Tuning a minibinder against a bacterial FCP1 homology domain

The target, a bacterial FCP1 homology domain-containing protein: MLTTILSDFSRVIFNPKDKNYTGTLNGLYKELLEATTPFNFFDYFEFNEDILDLYSSLKDRYLINVFTTGTIQSAPEVRQKIGLIFDNIFSAEEYQLDKKQPEAYLFIAKKLNKGHAEIIYIDDEITNIQAAKKAGLAVILYQDFGQLKSQLAKILEQ

The starting 63-residue minibinder: QPMTAKELRREENREQREELKPQIVEYYEKVTDNDGELTEEDEEKLEELEEEYAELEEEAEAL

Predicted complex (target, then binder):
């Protein structure tokens, strides 16, 4: 049975305000720190509050975790916003993991002391989802909030 | 300004990935609708699409 939710951060719960921006959120943050100091963080970034509320509503039944690629989750504004929501926040960069490889997800499962079949992974990146699926995790290929809410409810009720 | 050959290939690569993405999404919708089960034929087709997508991503990173 599923006991654990593992969510990607960027392009799922954390987005650029500029919807035409196609680069990385870590890259944008680093550029802003170098070029504009101080800058208004929420002029450039936003959270998907509906997803945060959904995950928060599940905390009494599930461990809720983040598996992100970079390190923007270390920004004070991010820590302040999400510090009480997630049980663990893992960075692929900090552990030298490749999210396109199944081994990354097996590593996270060990860190959580969970079997891979206990974990559902949510990510918008097709290659990451394929890797998690190969590692034996349940997966949702994220499209939008409505789809996530519907599919997560269905999978968790099984 | 005229686009370089690399810039044209980046745009074409992006368009190819955008065309593949809805097809892959449809298979993941089947997984949800069929209680997590795909036929062997569907699994093979999904793997083929995902491999094609991964090759395009690798190319995009190199461009």
């Amino acid at each position: 049975m599923l006991t654990t939710i593992l969510s990607d951060f960027s392009r799922v719960i954390f987005n650029p305000k500029d919807k035409n921006y196609t680069g990385t959120l870590n890259g944008l943050y680093k550029e802003l720190l170098e070029a504009t100091t101080p800058f208004n963080f929420f002029d450039y970034f936003e959270f998907n509050e509906d997803i945060l509320d959904l995950y928060s509503s599940l905390k009494d039944r599930y461990l809720i975790n983040v598996f992100t690629t970079g390190t923007i989750q270390s920004a004070p504004e991010v820590r302040q916003k999400i510090g009480l929501i997630f049980d663990n926040i893992f960075s692929a960069e900090e552990y030298q993991l490749d999210k396109k490889q199944p081994e990354a997800y097996l590593f996270i499962a060990k860190k959580l002391n969970k079997g891979h079949a206990e974990i559902i992974y949510i990510d918008d990146e097709i290659t990451n989802i394929q890797a998690a699926k190969k590692a034996g995790l349940a997966v949702i290929l994220y499209q939008d909030f409505g789809q996530l809410k519907s599919q997560l409810a269905k999978i968790l009720e099984q | 300004q005229p686009m370089t050959a690399k810039e044209l290939r980046r745009e074409e690569n992006r368009e190819q990935r955008e065309e593949l993405k809805p097809q892959i999404v449809e298979y993941y919708e089947k997984v949800t609708d069929n209680d997590g089960e795909l036929t062997e034929e569907d699994e093979e087709k999904l793997e083929e699409l995902e491999e094609e997508y991964a090759e395009l991503e690798e190319e995009a990173e190199a461009l």

The site is a strand (Val139 to Leu141) with its neighbouring loops and two helices, one carrying Ile126, Ile129 and Lys133, the other Gln147, Gln151 and Lys154. The binder meets it with two helices of its own. Below, residues numbered 100 or higher are the target's, and lower numbers are the binder's. All structures and binding changes are computed predictions, unconfirmed by experiment.

Glu57Gly, in the binder's second helix, ranks lower than the starting design. The glutamate pairs with Lys100 and hydrogen bonds to Thr127, despite sitting near the like-charged Glu125. Glycine holds no steady contact, and its flexibility may also weaken the helix.

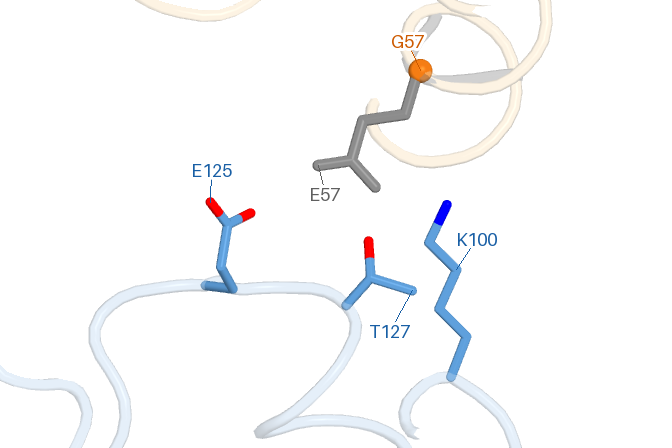
Glu57Gly beside Lys100, Glu125 and Thr127, with the old side chain gray, the new one orange and target residues blue. In every panel, a dashed line is a polar contact in that particular model; the text counts only contacts that most of the models share.

Val25Ala, in the first helix, leaves the ranking about level. Alanine rests against Gln143 as valine does, so a small side chain seems sufficient in this setting. The starting design remains the current lead.

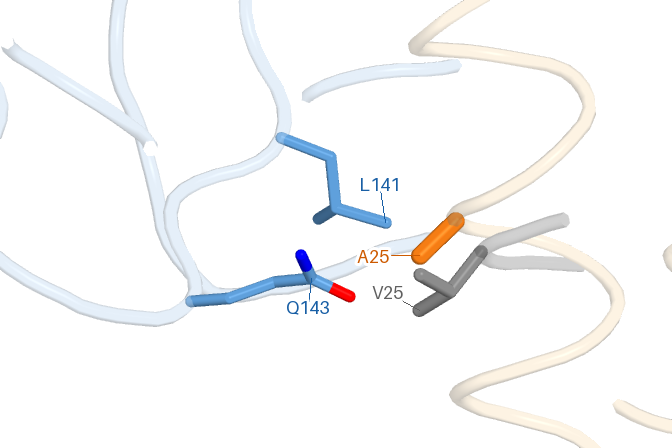
Val25Ala with target Leu141 and Gln143.

A large predicted loss follows from Tyr53Met. The tyrosine lies against Ile126 from the second helix, and its broad, rigid ring may cover that residue better than a flexible chain can. The methionine variant has no reliable pose to check this against.

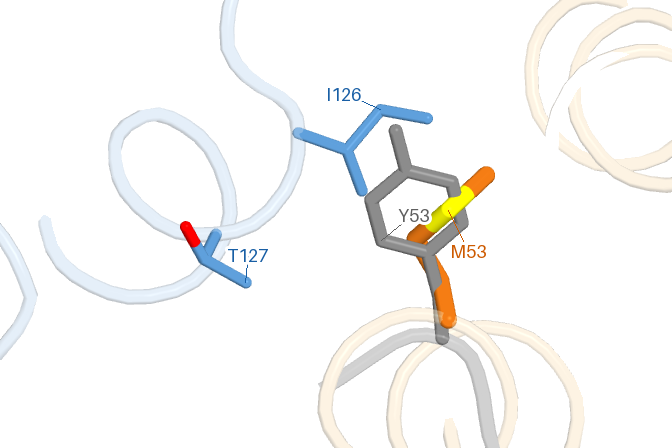
Tyr53Met near target Ile126 and Thr127.

Next door, Ala54Leu makes no appreciable difference. Alanine only grazes Thr127, whereas leucine settles against it. However, the Glu50 hydrogen bond to Gln130 and the Asp35 bond to Gln158 disappear, possibly offsetting the added packing.

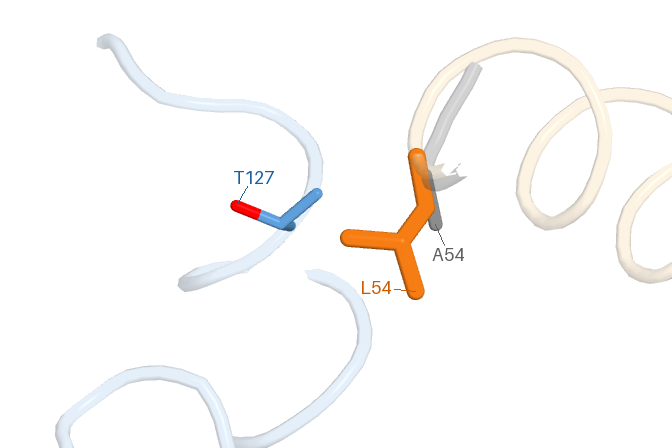
Ala54Leu beside target Thr127.

Asp33Arg, late in the first helix, ranks about the same as the current lead. The salt bridge to Lys154 goes, and the now like-charged side chain hardly reaches the lysine. New polar contacts elsewhere, including Glu50 with Lys133, may compensate.

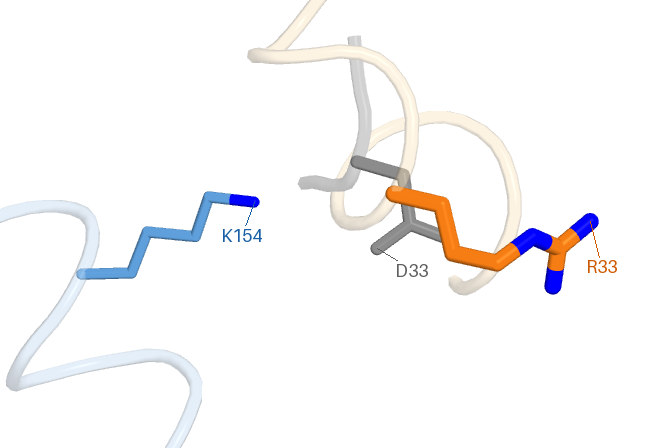
Asp33Arg with target Lys154.

With Asp33Ser, predicted binding is essentially unchanged. Serine makes no lasting target contact, and Glu50 again pairs with Lys133. Together, the arginine and serine variants suggest that the Lys154 salt bridge is dispensable in the starting design.

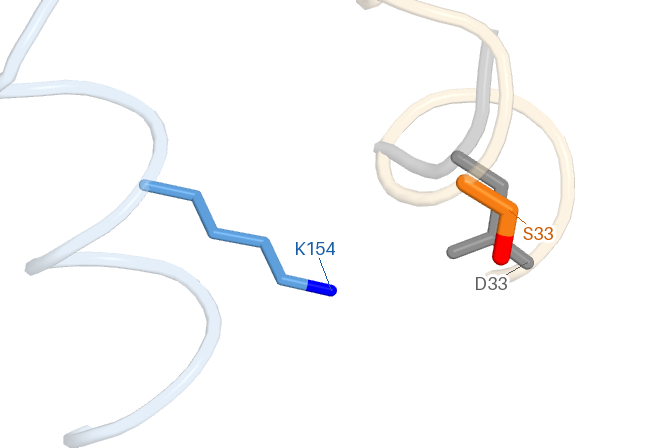
Asp33Ser with target Lys154.

Ile24Met is predicted to impair binding. Both side chains touch Ile126 from the first helix, but with methionine the binder shifts. Lys21 leaves Ile126 for Leu141 and the backbone of Asp124 and Tyr142, while Thr32 loses Gln151. Isoleucine's compact, branched shape probably seats the helix better.

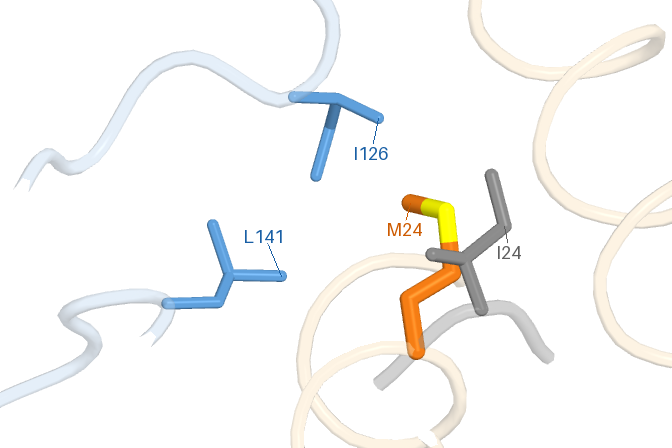
Ile24Met near target Ile126 and Leu141.

One helical turn earlier, Lys21Ala ranks lower. Lysine lays its long chain against Ile126, which alanine scarcely reaches, and Tyr28 also loses its contact with Val139. The likely reading is that this position needs enough hydrocarbon to cover the target surface.

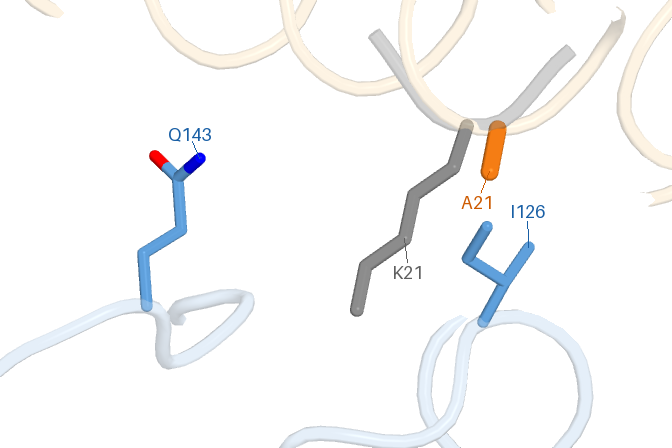
Lys21Ala with target Ile126 and Gln143.

Glu29Gln comes out roughly even with the current lead. The glutamate, on the first helix, only brushes Gln151, while glutamine hydrogen bonds to it. Meanwhile Glu50 trades Gln130 for Lys133. An extra bond between exposed polar groups may earn little, since water already satisfies them.

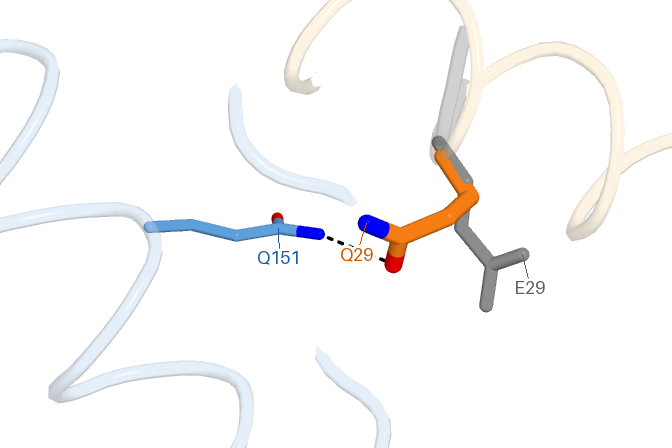
Glu29Gln beside target Gln151.

Tyr28Phe gives a predicted loss. From the first helix, tyrosine lies across Ile129, Lys133, Val139 and Leu141. Phenylalanine keeps the hydrophobic partners but loses Lys133. The only chemical difference is the hydroxyl, which may suit the polar rim of this patch.

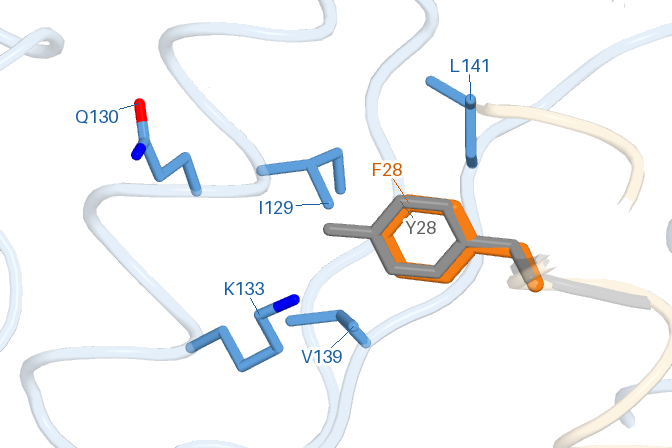
Tyr28Phe among target Ile129, Gln130, Lys133, Val139 and Leu141.

Lys21Phe gives a predicted gain. Where lysine packs against Ile126, the ring also reaches Leu141 and Gln143. Ile24 and Val25 now touch Leu141 too, and Val25 meets Gln147. This hydrophobic cluster appears to outweigh the loss of the Asp33 salt bridge and the Asp35 hydrogen bond. The variant becomes the current lead.

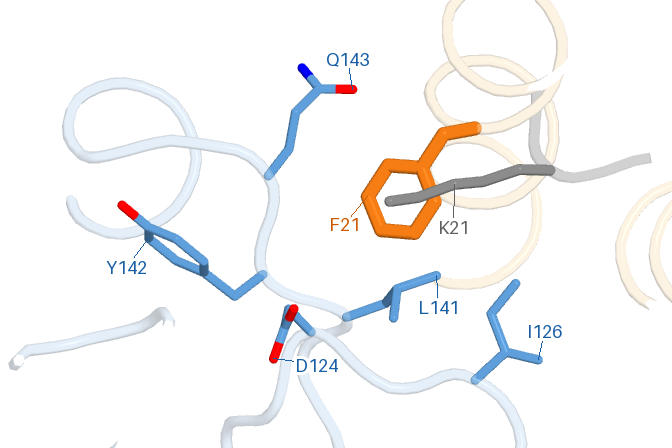
Lys21Phe with target Asp124, Ile126, Leu141, Tyr142 and Gln143.

On that background, Phe21His ranks far lower. Histidine keeps Ile126 but lets go of Leu141 and Gln143, the binder moves, and Ile24 and Val25 come off Leu141. A smaller, more polar ring seems unable to hold the cluster together, so Phe21 stays.

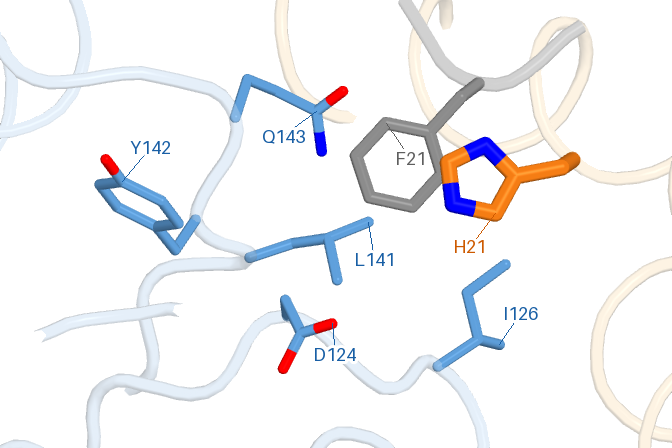
Phe21His with target Asp124, Ile126, Leu141, Tyr142 and Gln143.

Glu29Asp is predicted to improve binding. In the current lead, glutamate leans on Gln151. The shorter aspartate keeps that contact and hydrogen bonds to Gln147. Thr32 also bonds to Gln151 in place of the Val139 backbone, and Asp33 regains Lys154. Aspartate's reach may simply fit this polar helix better, though the earlier glutamine was tried without Phe21 and is not directly comparable. The current lead is now Lys21Phe/Glu29Asp.

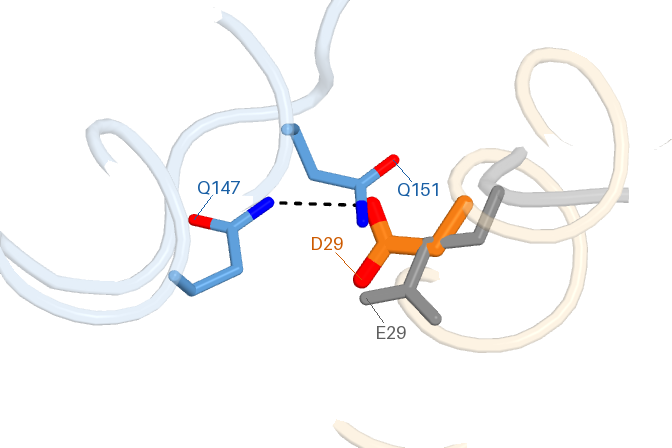
Glu29Asp beside target Gln147 and Gln151.

Asp33Tyr brings a large predicted loss. Tyrosine lies against Lys154 instead of forming a salt bridge, and farther along the helix Ile24 and Val25 lose Leu141. Since arginine and serine are tolerated in the starting design, the missing charge may not be the whole cause. The bulky ring could be disturbing how the helix now sits.

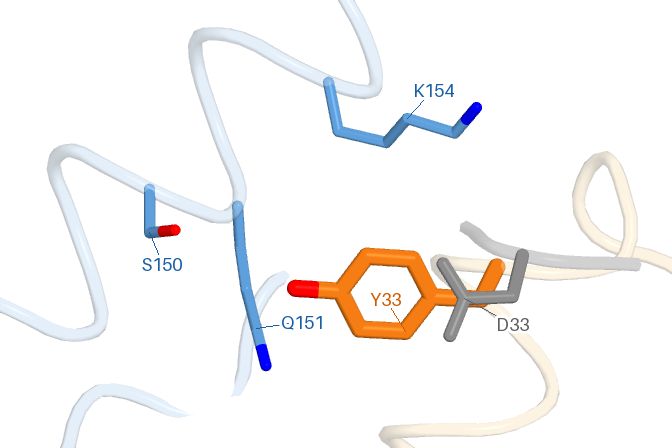
Asp33Tyr near target Ser150, Gln151 and Lys154.

Ile24Met, this time on the current lead, ranks far lower. Isoleucine here touches both Ile126 and Leu141, and with methionine no dependable binding arrangement emerges. A predicted loss on both backgrounds suggests that shape matters here as well as hydrophobicity.

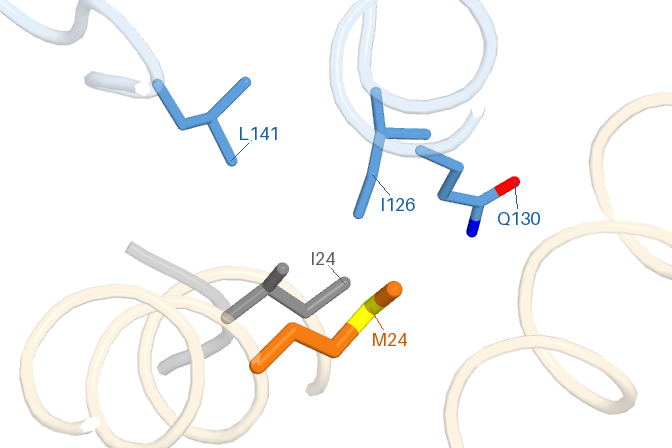
Ile24Met with target Ile126, Gln130 and Leu141.

Pro22Asn is predicted to impair binding severely. Proline only skims Gln143 and asparagine has no stable partner, so direct contacts do not explain the drop. Ile24 and Val25 again lose Leu141, which hints that proline shapes the first helix in a way that presents its neighbours to the target.

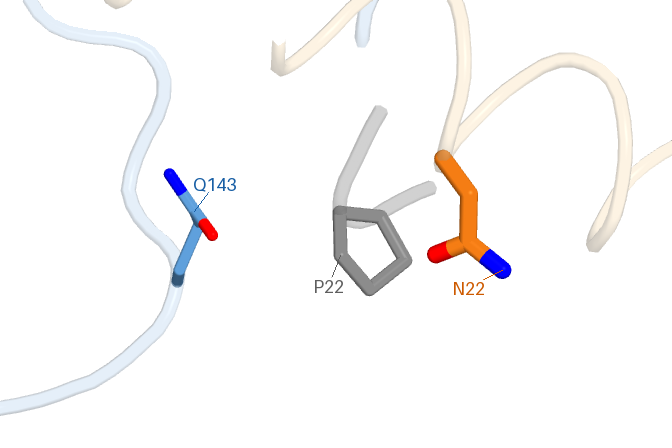
Pro22Asn beside target Gln143.

For Tyr28His, the result is a large predicted loss. In the current lead, tyrosine covers Ile129, Val139 and Leu141, while the histidine variant cannot be placed with confidence. Given the phenylalanine result, the position seems to need both a large nonpolar face and the hydroxyl at its tip.

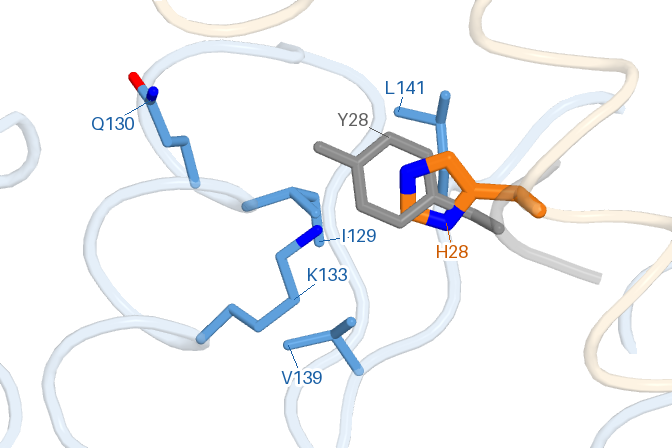
Tyr28His among target Ile129, Gln130, Lys133, Val139 and Leu141.

Thr32Ile ranks higher than the current lead. Threonine, on the first helix, hydrogen bonds to Gln151 and touches Ile155. Isoleucine gives up that bond but nestles among Ile140, Gln151, Lys154 and Ile155, and its backbone bonds to Gln158. It probably fills a hydrophobic recess between the target's strand and helix that threonine only partly occupies. This swap is kept.

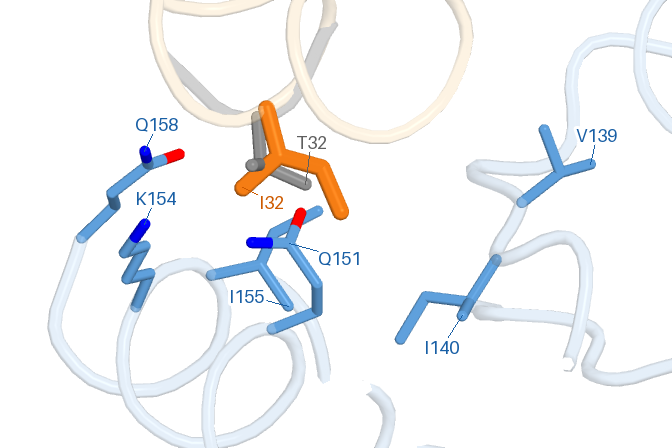
Thr32Ile with target Val139, Ile140, Gln151, Lys154, Ile155 and Gln158.

The best design overall is Lys21Phe/Glu29Asp/Thr32Ile, which ranks far higher than the start and has a confidently predicted interface. Its sequence: QPMTAKELRREENREQREELFPQIVEYYDKVIDNDGELTEEDEEKLEELEEEYAELEEEAEAL

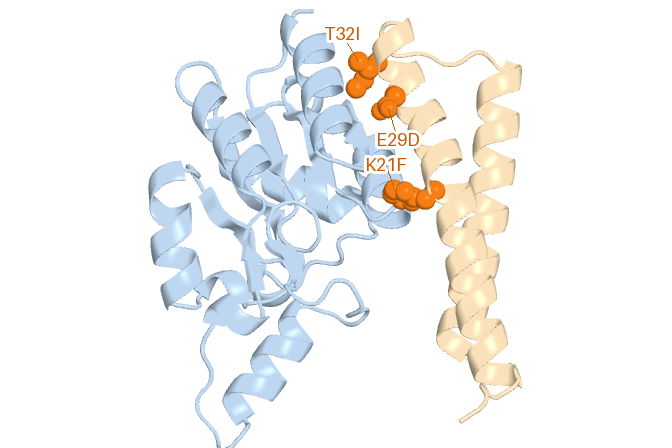
The final complex, with the target pale blue, the binder pale orange and the side chains that differ from the start as orange spheres.

For this target, the predictions favor a hydrophobic stripe along the binder's first helix. That means a large nonpolar ring at 21 and a branched isoleucine at 24 over Ile126 and Leu141, tyrosine at 28 over Ile129, Val139 and Leu141, and isoleucine at 32 against Ile140 and Ile155. Val25 joins the cluster, and Tyr53 covers Ile126 from the second helix. At the polar edge, the models prefer a short aspartate at 29 facing Gln147 and Gln151.

Positions 25 and 54 accept some change, as does 33, though that tolerance is seen only in the starting design. The predictions argue against alanine at 21, histidine at 21 or 28, removing the Tyr28 hydroxyl, methionine at 24 or 53, tyrosine at 33, glycine at 57 and trading Pro22 for asparagine. Above all, they favor keeping the helix packed against Leu141, since several of the largest predicted losses come with that packing undone.